# Nanobody substitutions against a DUF1987 protein

The target is a DUF1987 domain-containing protein from the Bacteroidota/Chlorobiota group.

Target sequence: MSEDLKIDGTEDSPTIELNAERGEIVISGRSLPEDAFSFYAPVMNWISSYISSPKSESVFIFKLEYFNTASAKQIFKIVGMANDLSKTHKVSVKWYYDEGDRDMLSSGERFSKLTNLPFEYIQN

Starting nanobody, numbered sequentially along the chain: QVQLQESGGGLVQAGGSLRLSCAASGTSSDFFYEGWYRQAPGKERELVASIYFDILPKYADSVKGRFTISRDNAKNTVYLQMNSLKPEDTAVYYCAVSQSLFDLDEEADYYWGQGTQVTVSS

The predicted pose of the binder on its target:
Amino acid sequence: MSEDLKIDGTEDSPTIELNAERGEIVISGRSLPEDAFSFYAPVMNWISSYISSPKSESVFIFKLEYFNTASAKQIFKIVGMANDLSKTHKVSVKWYYDEGDRDMLSSGERFSKLTNLPFEYIQN
Amino acid sequence: QVQLQESGGGLVQAGGSLRLSCAASGTSSDFFYEGWYRQAPGKERELVASIYFDILPKYADSVKGRFTISRDNAKNTVYLQMNSLKPEDTAVYYCAVSQSLFDLDEEADYYWGQGTQVTVSS
């Protein structure tokens, strides 16, 4: 159904790489968009479409250096969609964090706990 | 700084309904966590209902199916709709909010309201 979607990142917005054939959802960089809802809307639409006919295994990869409050809400929605998919298909979540970045690690742990979707935590 | 104003408490007969409101002011930032707590005389304060990221509600077992938490973003207000009230729901109800992204369960970082009394007569 879905074509691949790629959005090149900037200093204040993440790189988005969504690949339907590989079942890969990658969000990386810094997330400080002026309007997080509008920035993430095409990502939400893509994931919703992908989930209607998903691969047997999907991997959600978060390689974020920083995200603001508005982005956190969008990321949590994405994790929620991953959790819903995991009820019927194999889903892996890989949450990257820099050495010593306790806040980034704690954010991943919080999202995992709230959704009951286990994450793999990977130190950069 | 964040200020919270609770309203909607009062006296109601068992089986009745009340709607509590908690209006926030003094901030332009969103809350990651909003919760309602209650404390009956001689008891410890307990969580009643909470909402995470404006989209994930959670409830204490004692109120599931009877209470509903919701939010009106335009008014920066969180509500607790309490239906089928029982005498054991009698307590002072407090709202609490957090802007802390990373420590959502740390009550020390919460802003708290002053509380509103709910009394349910049998």

All structures and outcomes here come from computation, and none has been checked by experiment.

## Candidate 1: P57T and S98L

With P57T in CDR2 and S98L in CDR3, predicted binding is much stronger than for the starting design. Neither position touches the target consistently, before or after, so the effect may come through loop shape. The binder's Phe32 trades the target's Thr69 and Ala72 for Leu114, its Phe53 trades Leu114 for Ala72, and its Leu101 reaches Arg110. This candidate becomes the parent, the best design so far, on which further substitutions are made.

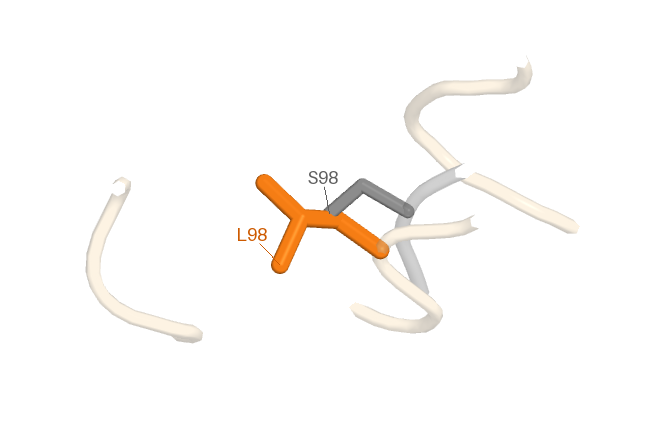
Close-up of S98L, with the old side chain gray and the new one orange; target residues, blue in these close-ups, are too distant to be drawn here. Only one of the repeated predictions is pictured each time, with dashes for its possible hydrogen bonds; the discussion ignores those that don't recur across predictions.

## Candidate 2: F32Q and L56Y

Combining F32Q in CDR1 with L56Y in CDR2 makes predicted binding far weaker. In the parent, Phe32 rests against the target's Arg110 and Leu114, and Leu56 against Phe76 and Leu114. The candidate cannot be placed reliably, so its contacts are unknown. Replacing a ring with a polar amide and a leucine with a bulky phenol could disturb both sides of this hydrophobic contact.

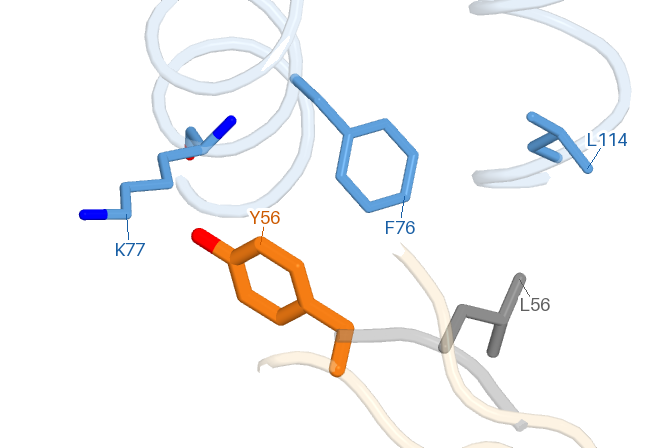
L56Y with the target's Phe76, Lys77 and Leu114.

## Candidate 3: L56F and L104F

L56F and the CDR3 substitution L104F give much weaker predicted binding. The binder's Phe56 keeps the target's Leu114 but loses Phe76, suggesting that a rigid ring fits less well than leucine. Phe104 leans on the target's Arg110, which Leu104 only grazed. Meanwhile, the binder's Asp30, Phe32 and Ile55 lose contact with Thr69, Leu114 and Lys73, respectively. The parent stays.

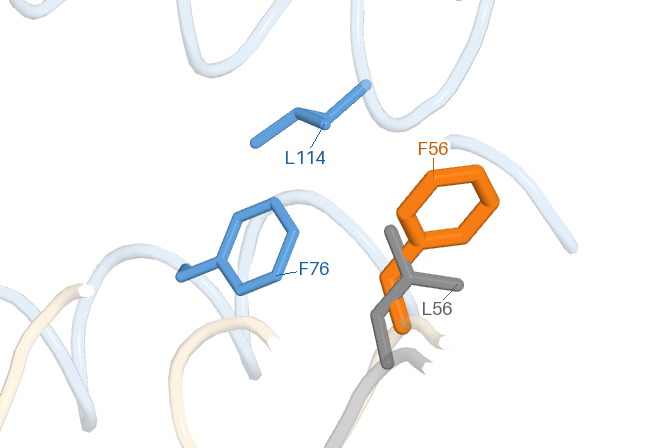
L56F beside the target's Phe76 and Leu114.

## Candidate 4: F32L and D105E

For F32L with D105E in CDR3, predicted binding falls sharply. The binder's Leu32 meets the target's Thr69 instead of Arg110 and Leu114, and Glu105 lacks even the faint contact Asp105 had with Arg110. The binding pose shifts: the binder's Phe53 gains Leu114, but Ile55 leaves Lys73 and Leu101 leaves Phe67 and Phe111. Leucine may be too small to fill the ring's place, although the acidic substitution could also contribute.

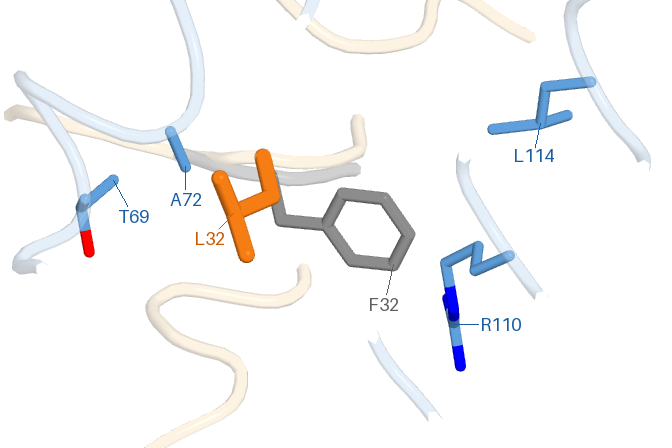
F32L with the target's Thr69, Ala72, Arg110 and Leu114.

## Candidate 5: L56E and S100N

The candidate carrying L56E and S100N is predicted to bind far more weakly. Its Glu56 still touches the target's Phe76 but no longer Leu114. In CDR3, Asn100 loses the slight contact of Ser100 with the target's Thr69. A carboxylate is costly to bury against a hydrophobic surface, which makes position 56 a plausible source of the loss. Neither substitution is kept.

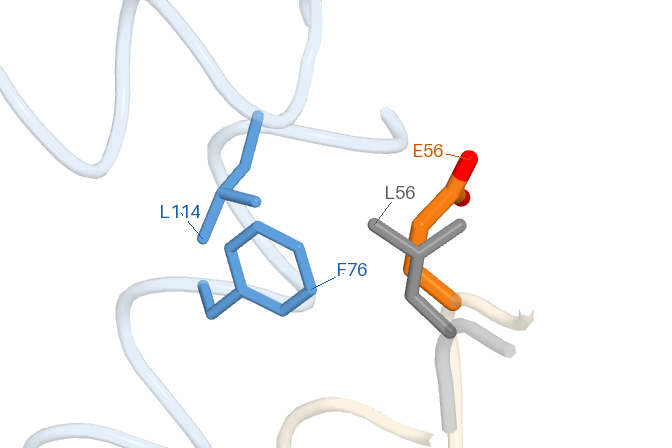
L56E next to the target's Phe76 and Leu114.

## Candidate 6: F32Y and L104E

F32Y together with L104E makes predicted binding stronger. The binder's Tyr32 preserves an aromatic ring against the target's Leu114 but gives up Arg110. Where Leu104 brushed Arg110, Glu104 lies near the target's Asp103, a pairing of like charges that would normally be unfavorable. These contacts do not explain the gain. Both substitutions are carried forward in the new parent.

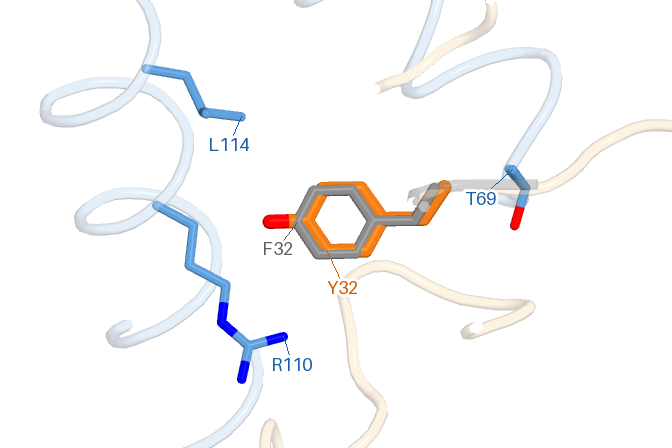
F32Y with the target's Thr69, Arg110 and Leu114.

## Candidate 7: F53W and L101Y

Introducing F53W in CDR2 and L101Y in CDR3 greatly weakens predicted binding. The binder's Trp53 retains the target's Ala72, Lys73 and Phe76 but loses Phe111. Tyr101 keeps Arg110 and Phe111, reaches Ala72 and hydrogen-bonds to Ser107, yet leaves Phe67.

Elsewhere in the binder, Asp30 exchanges Thr69 and Ala70 for a salt bridge with Lys73, and Tyr32 leaves Leu114, while Tyr52 gains Phe76 and Lys58 gains Leu114. The larger rings may crowd the interface, at a cost the new contacts do not repay.

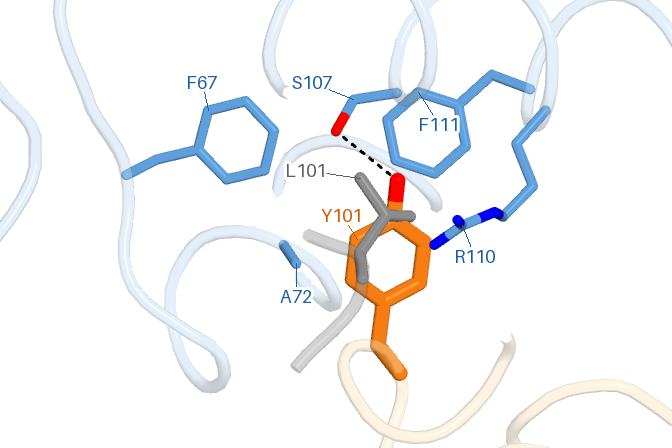
L101Y among the target's Phe67, Ala72, Ser107, Arg110 and Phe111.

## Candidate 8: F53W and I55V

Predicted binding is far weaker when F53W is paired with I55V in the same loop. The binder's Trp53 again misses the target's Phe111. Val55, a carbon smaller than isoleucine, holds Phe76 and Lys77 but loses Lys73. The binder's Asp30 again swaps Thr69 and Ala70 for the Lys73 salt bridge, and Tyr32 parts from Leu114. The repetition suggests that tryptophan unsettles the neighboring CDR1.

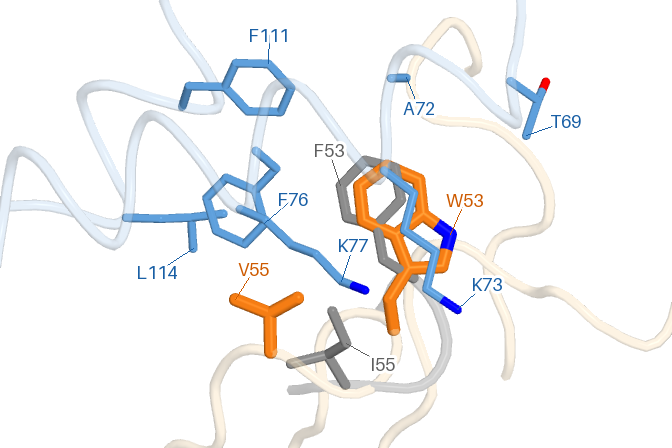
F53W and I55V with the target's Thr69, Ala72, Lys73, Phe76, Lys77, Phe111 and Leu114.

## Candidate 9: F53W and E104L

F53W with E104L, which restores the starting leucine, yields much weaker predicted binding. Here Trp53 keeps all the target partners of Phe53, including Phe111, so losing that contact cannot be the general explanation. The binder's Leu104 skims Arg110 and removes the like-charge pairing with the target's Asp103. The binder's Lys58 gains Leu114, but Asp30 and Tyr32 undergo the same rearrangement as before. The parent retains Glu104.

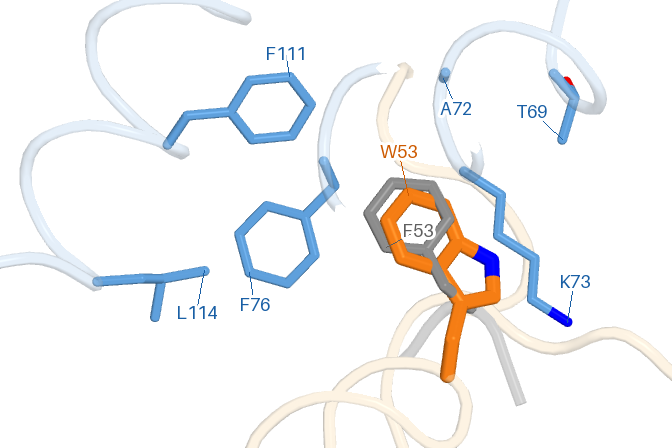
F53W amid the target's Thr69, Ala72, Lys73, Phe76, Phe111 and Leu114.

## Candidate 10: S100T and F102L

The CDR3 substitutions S100T and F102L leave predicted binding far weaker. In the parent, Ser100 lightly touches the target's Thr69 and Arg110, while Phe102 sits among Tyr66, Phe67, Asp103, Met104 and Ser107. No dependable binding pose emerges for the candidate. Leucine may lack the broad, flat face that this site suits, though the branching of threonine could also alter the loop.

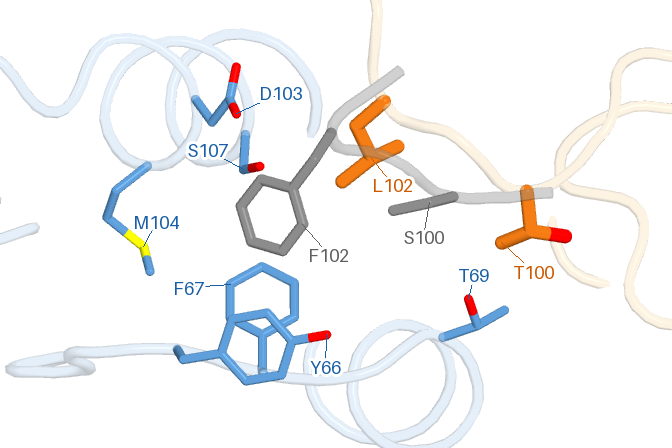
F102L and S100T with the target's Tyr66, Phe67, Thr69, Asp103, Met104 and Ser107.

## Candidate 11: Y32I and I55V

Y32I and I55V bring a large drop in predicted binding. The binder's Ile32 contacts the target's Thr69 instead of Leu114, as leucine did, which suggests that an aromatic ring better holds this position against Leu114. Val55 keeps only Phe76, losing Lys73 and Lys77.

The target's Lys73 gains a salt bridge from Asp30 and a backbone hydrogen bond with Phe31, and Leu114 gains Phe53. However, the binder's Asp30 leaves Ala70, Phe102 leaves Ser107, and Leu101 loses its backbone hydrogen bond to Arg110.

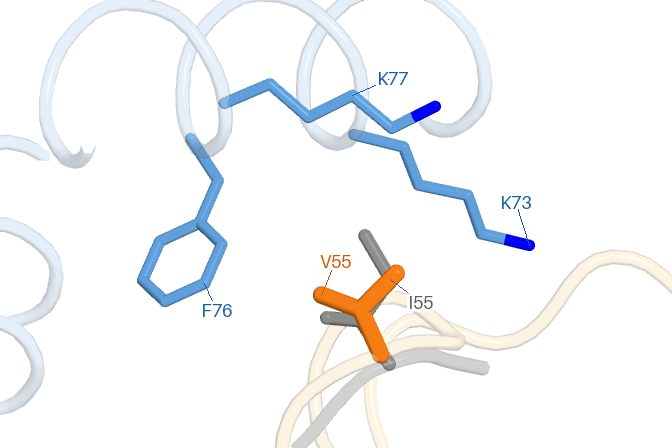
I55V beside the target's Lys73, Phe76 and Lys77.

## Candidate 12: F53W and S100D

With F53W and S100D, predicted binding is much weaker than for the parent. The binder's Trp53 preserves the contacts of Phe53. Asp100 just reaches the target's Thr69 and forms no salt bridge with Arg110, so its charge has no evident partner. Once more, the binder's Asp30 turns from Thr69 and Ala70 to Lys73, and Tyr32 loses Leu114.

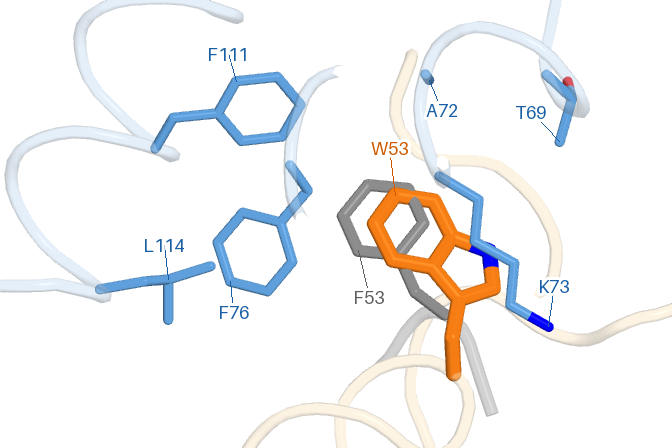
F53W with the target's Thr69, Ala72, Lys73, Phe76, Phe111 and Leu114.

## Candidate 13: D30E and L101A

D30E in CDR1 plus L101A weakens predicted binding substantially. The binder's Glu30 keeps the target's Thr69 but loses Ala70. Ala101 retains the backbone hydrogen bond to Arg110 while shedding leucine's side-chain contacts with Phe67, Ser107, Arg110 and Phe111. The binder's Asp103 also loses its backbone hydrogen bond to Arg110. A methyl group probably leaves the site underfilled, though its effect is not separated from that of D30E.

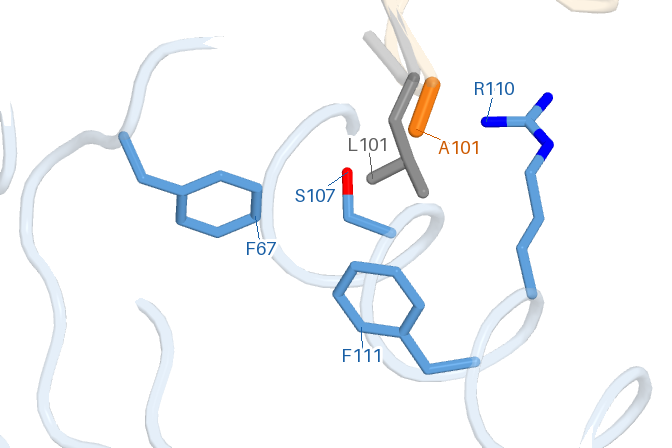
L101A among the target's Phe67, Ser107, Arg110 and Phe111.

## Candidate 14: L56G and L101P

Predicted binding becomes far weaker with L56G and L101P. The complex is too uncertain for new contacts to be assigned. Glycine removes the side chain that spans the target's Phe76 and Leu114. Proline restricts the CDR3 backbone at a position that hydrogen-bonds to the target's Arg110, and replaces the leucine lying against Phe67 and Phe111. Either could account for the result.

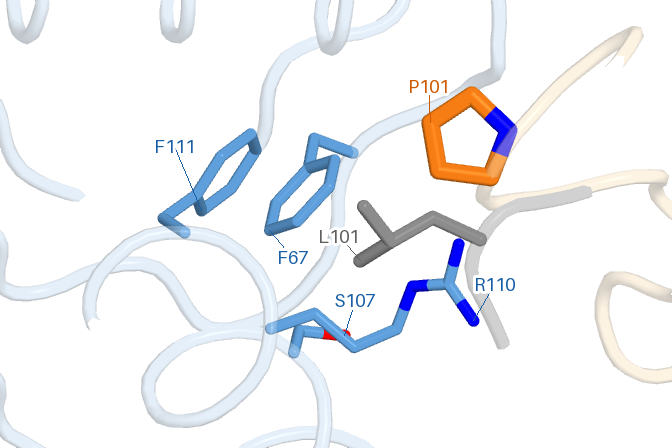
L101P with the target's Phe67, Ser107, Arg110 and Phe111.

## Candidate 15: Q99N and L101V

Q99N and L101V, both in CDR3, give stronger predicted binding. The binder's Asn99 maintains the backbone hydrogen bond that Gln99 made to the target's Thr69. Val101 loses Phe111 but keeps Phe67, Ser107 and Arg110, including the backbone hydrogen bond to Arg110. Neither residue adds a contact, so the reason is unclear; the shorter side chains may help the loop settle. This candidate becomes the parent.

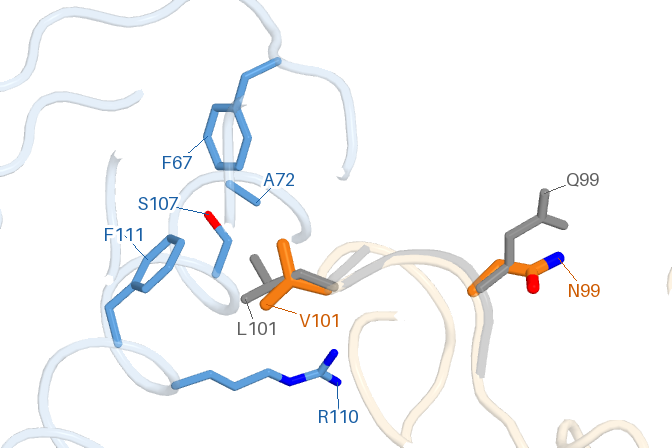
L101V and Q99N with the target's Phe67, Ala72, Ser107, Arg110 and Phe111.

## Candidate 16: F53W and S100D

On the updated parent, F53W and S100D again produce far weaker predicted binding. The binder's Trp53 loses the target's Phe111. Asp100 now hydrogen-bonds to Thr69, but Asn99 loses its backbone bond to that residue, so one interaction appears to replace the other. The binder's Phe102 gains Asn68, Asp30 moves from Thr69 to a salt bridge with Lys73, and Tyr32 leaves Leu114.

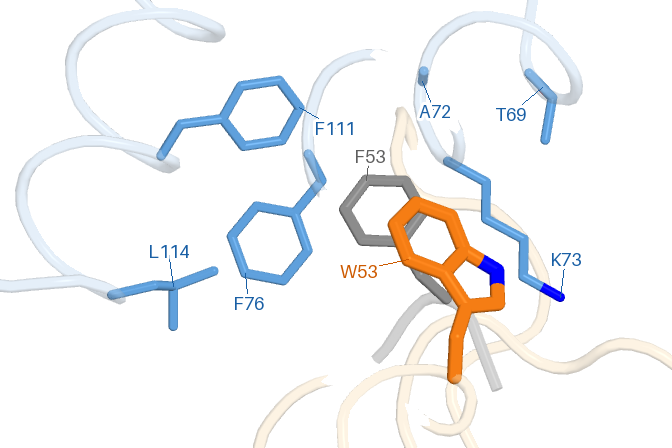
F53W surrounded by the target's Thr69, Ala72, Lys73, Phe76, Phe111 and Leu114.

## Candidate 17: F53W and F102R

Pairing F53W with F102R makes predicted binding much weaker. Trp53 keeps the target contacts of Phe53. The binder's Arg102 touches Tyr66 and hydrogen-bonds to the backbone of Phe67, but loses the target's Asp103, Met104 and Ser107. A flexible, charged chain seems a poor replacement for the ring. The binder's Asp30 again trades Thr69 for Lys73, Asn99 loses its bond to Thr69, and Val101 leaves Phe67. The parent is unchanged.

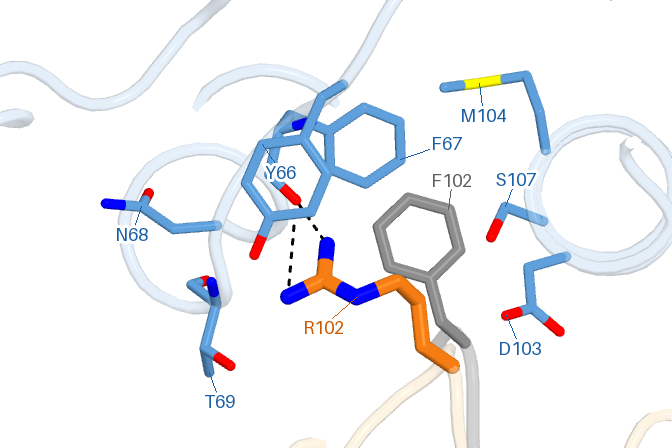
F102R with the target's Tyr66, Phe67, Asn68, Thr69, Asp103, Met104 and Ser107.

## The final design

Candidate 15 is the best overall, carrying F32Y, P57T, S98L, Q99N, L101V and L104E. Its interface is modelled with confidence, and its predicted binding is far stronger than that of the starting nanobody.

Final sequence: QVQLQESGGGLVQAGGSLRLSCAASGTSSDFYYEGWYRQAPGKERELVASIYFDILTKYADSVKGRFTISRDNAKNTVYLQMNSLKPEDTAVYYCAVLNSVFDEDEEADYYWGQGTQVTVSS

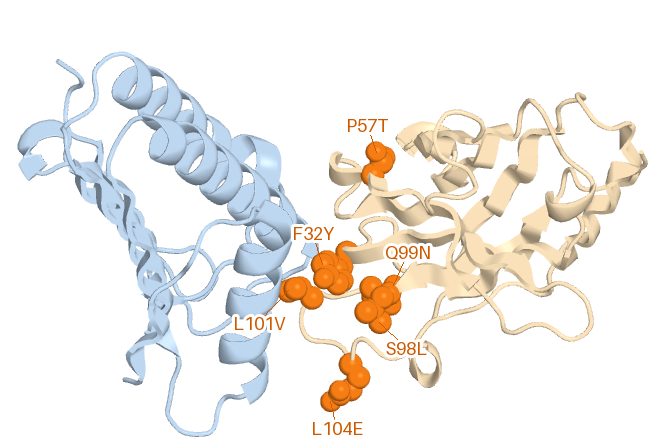
The final complex, with the target pale blue, the binder pale orange and side chains that differ from the start as orange spheres.

## What this target wants from a binder

The predictions favor hydrophobic side chains of closely matched size on the target's helical surface. In the binder's CDR2, Phe53 covers Ala72, Lys73, Phe76 and Phe111, Ile55 lies along Lys73, Phe76 and Lys77, and Leu56 spans Phe76 and Leu114. Asp54 supplies a salt bridge to Lys73. The binder's Tyr52 and an aromatic residue at position 32 complete the cover of Leu114, while Asp30 rests by Thr69.

In CDR3, the predictions favor valine or leucine at position 101, against the target's Phe67, Ser107 and Arg110, and phenylalanine at 102, between the Tyr66–Phe67 loop and the helix bearing Met104. Backbone hydrogen bonds link the binder's Asn99 to Thr69, and its Val101 and Asp103 to Arg110. Thr57 and Leu98 are worth retaining together, since they accompany a large predicted gain without steady target contact.

Substitutions always came in pairs, so the cautions are inferences. The best supported is to avoid tryptophan at binder position 53, where predicted binding is far weaker with every partner tried, despite the recurring salt bridge between Asp30 and the target's Lys73. The predictions also disfavor nonaromatic residues at 32 and 102, valine at 55, alanine, proline or tyrosine at 101, and the tested replacements for Leu56 and Ser100. Extra bulk or a new polar contact does not by itself make a design better here; the favored candidates make modest changes and preserve the fit of Phe53, Leu56 and Phe102.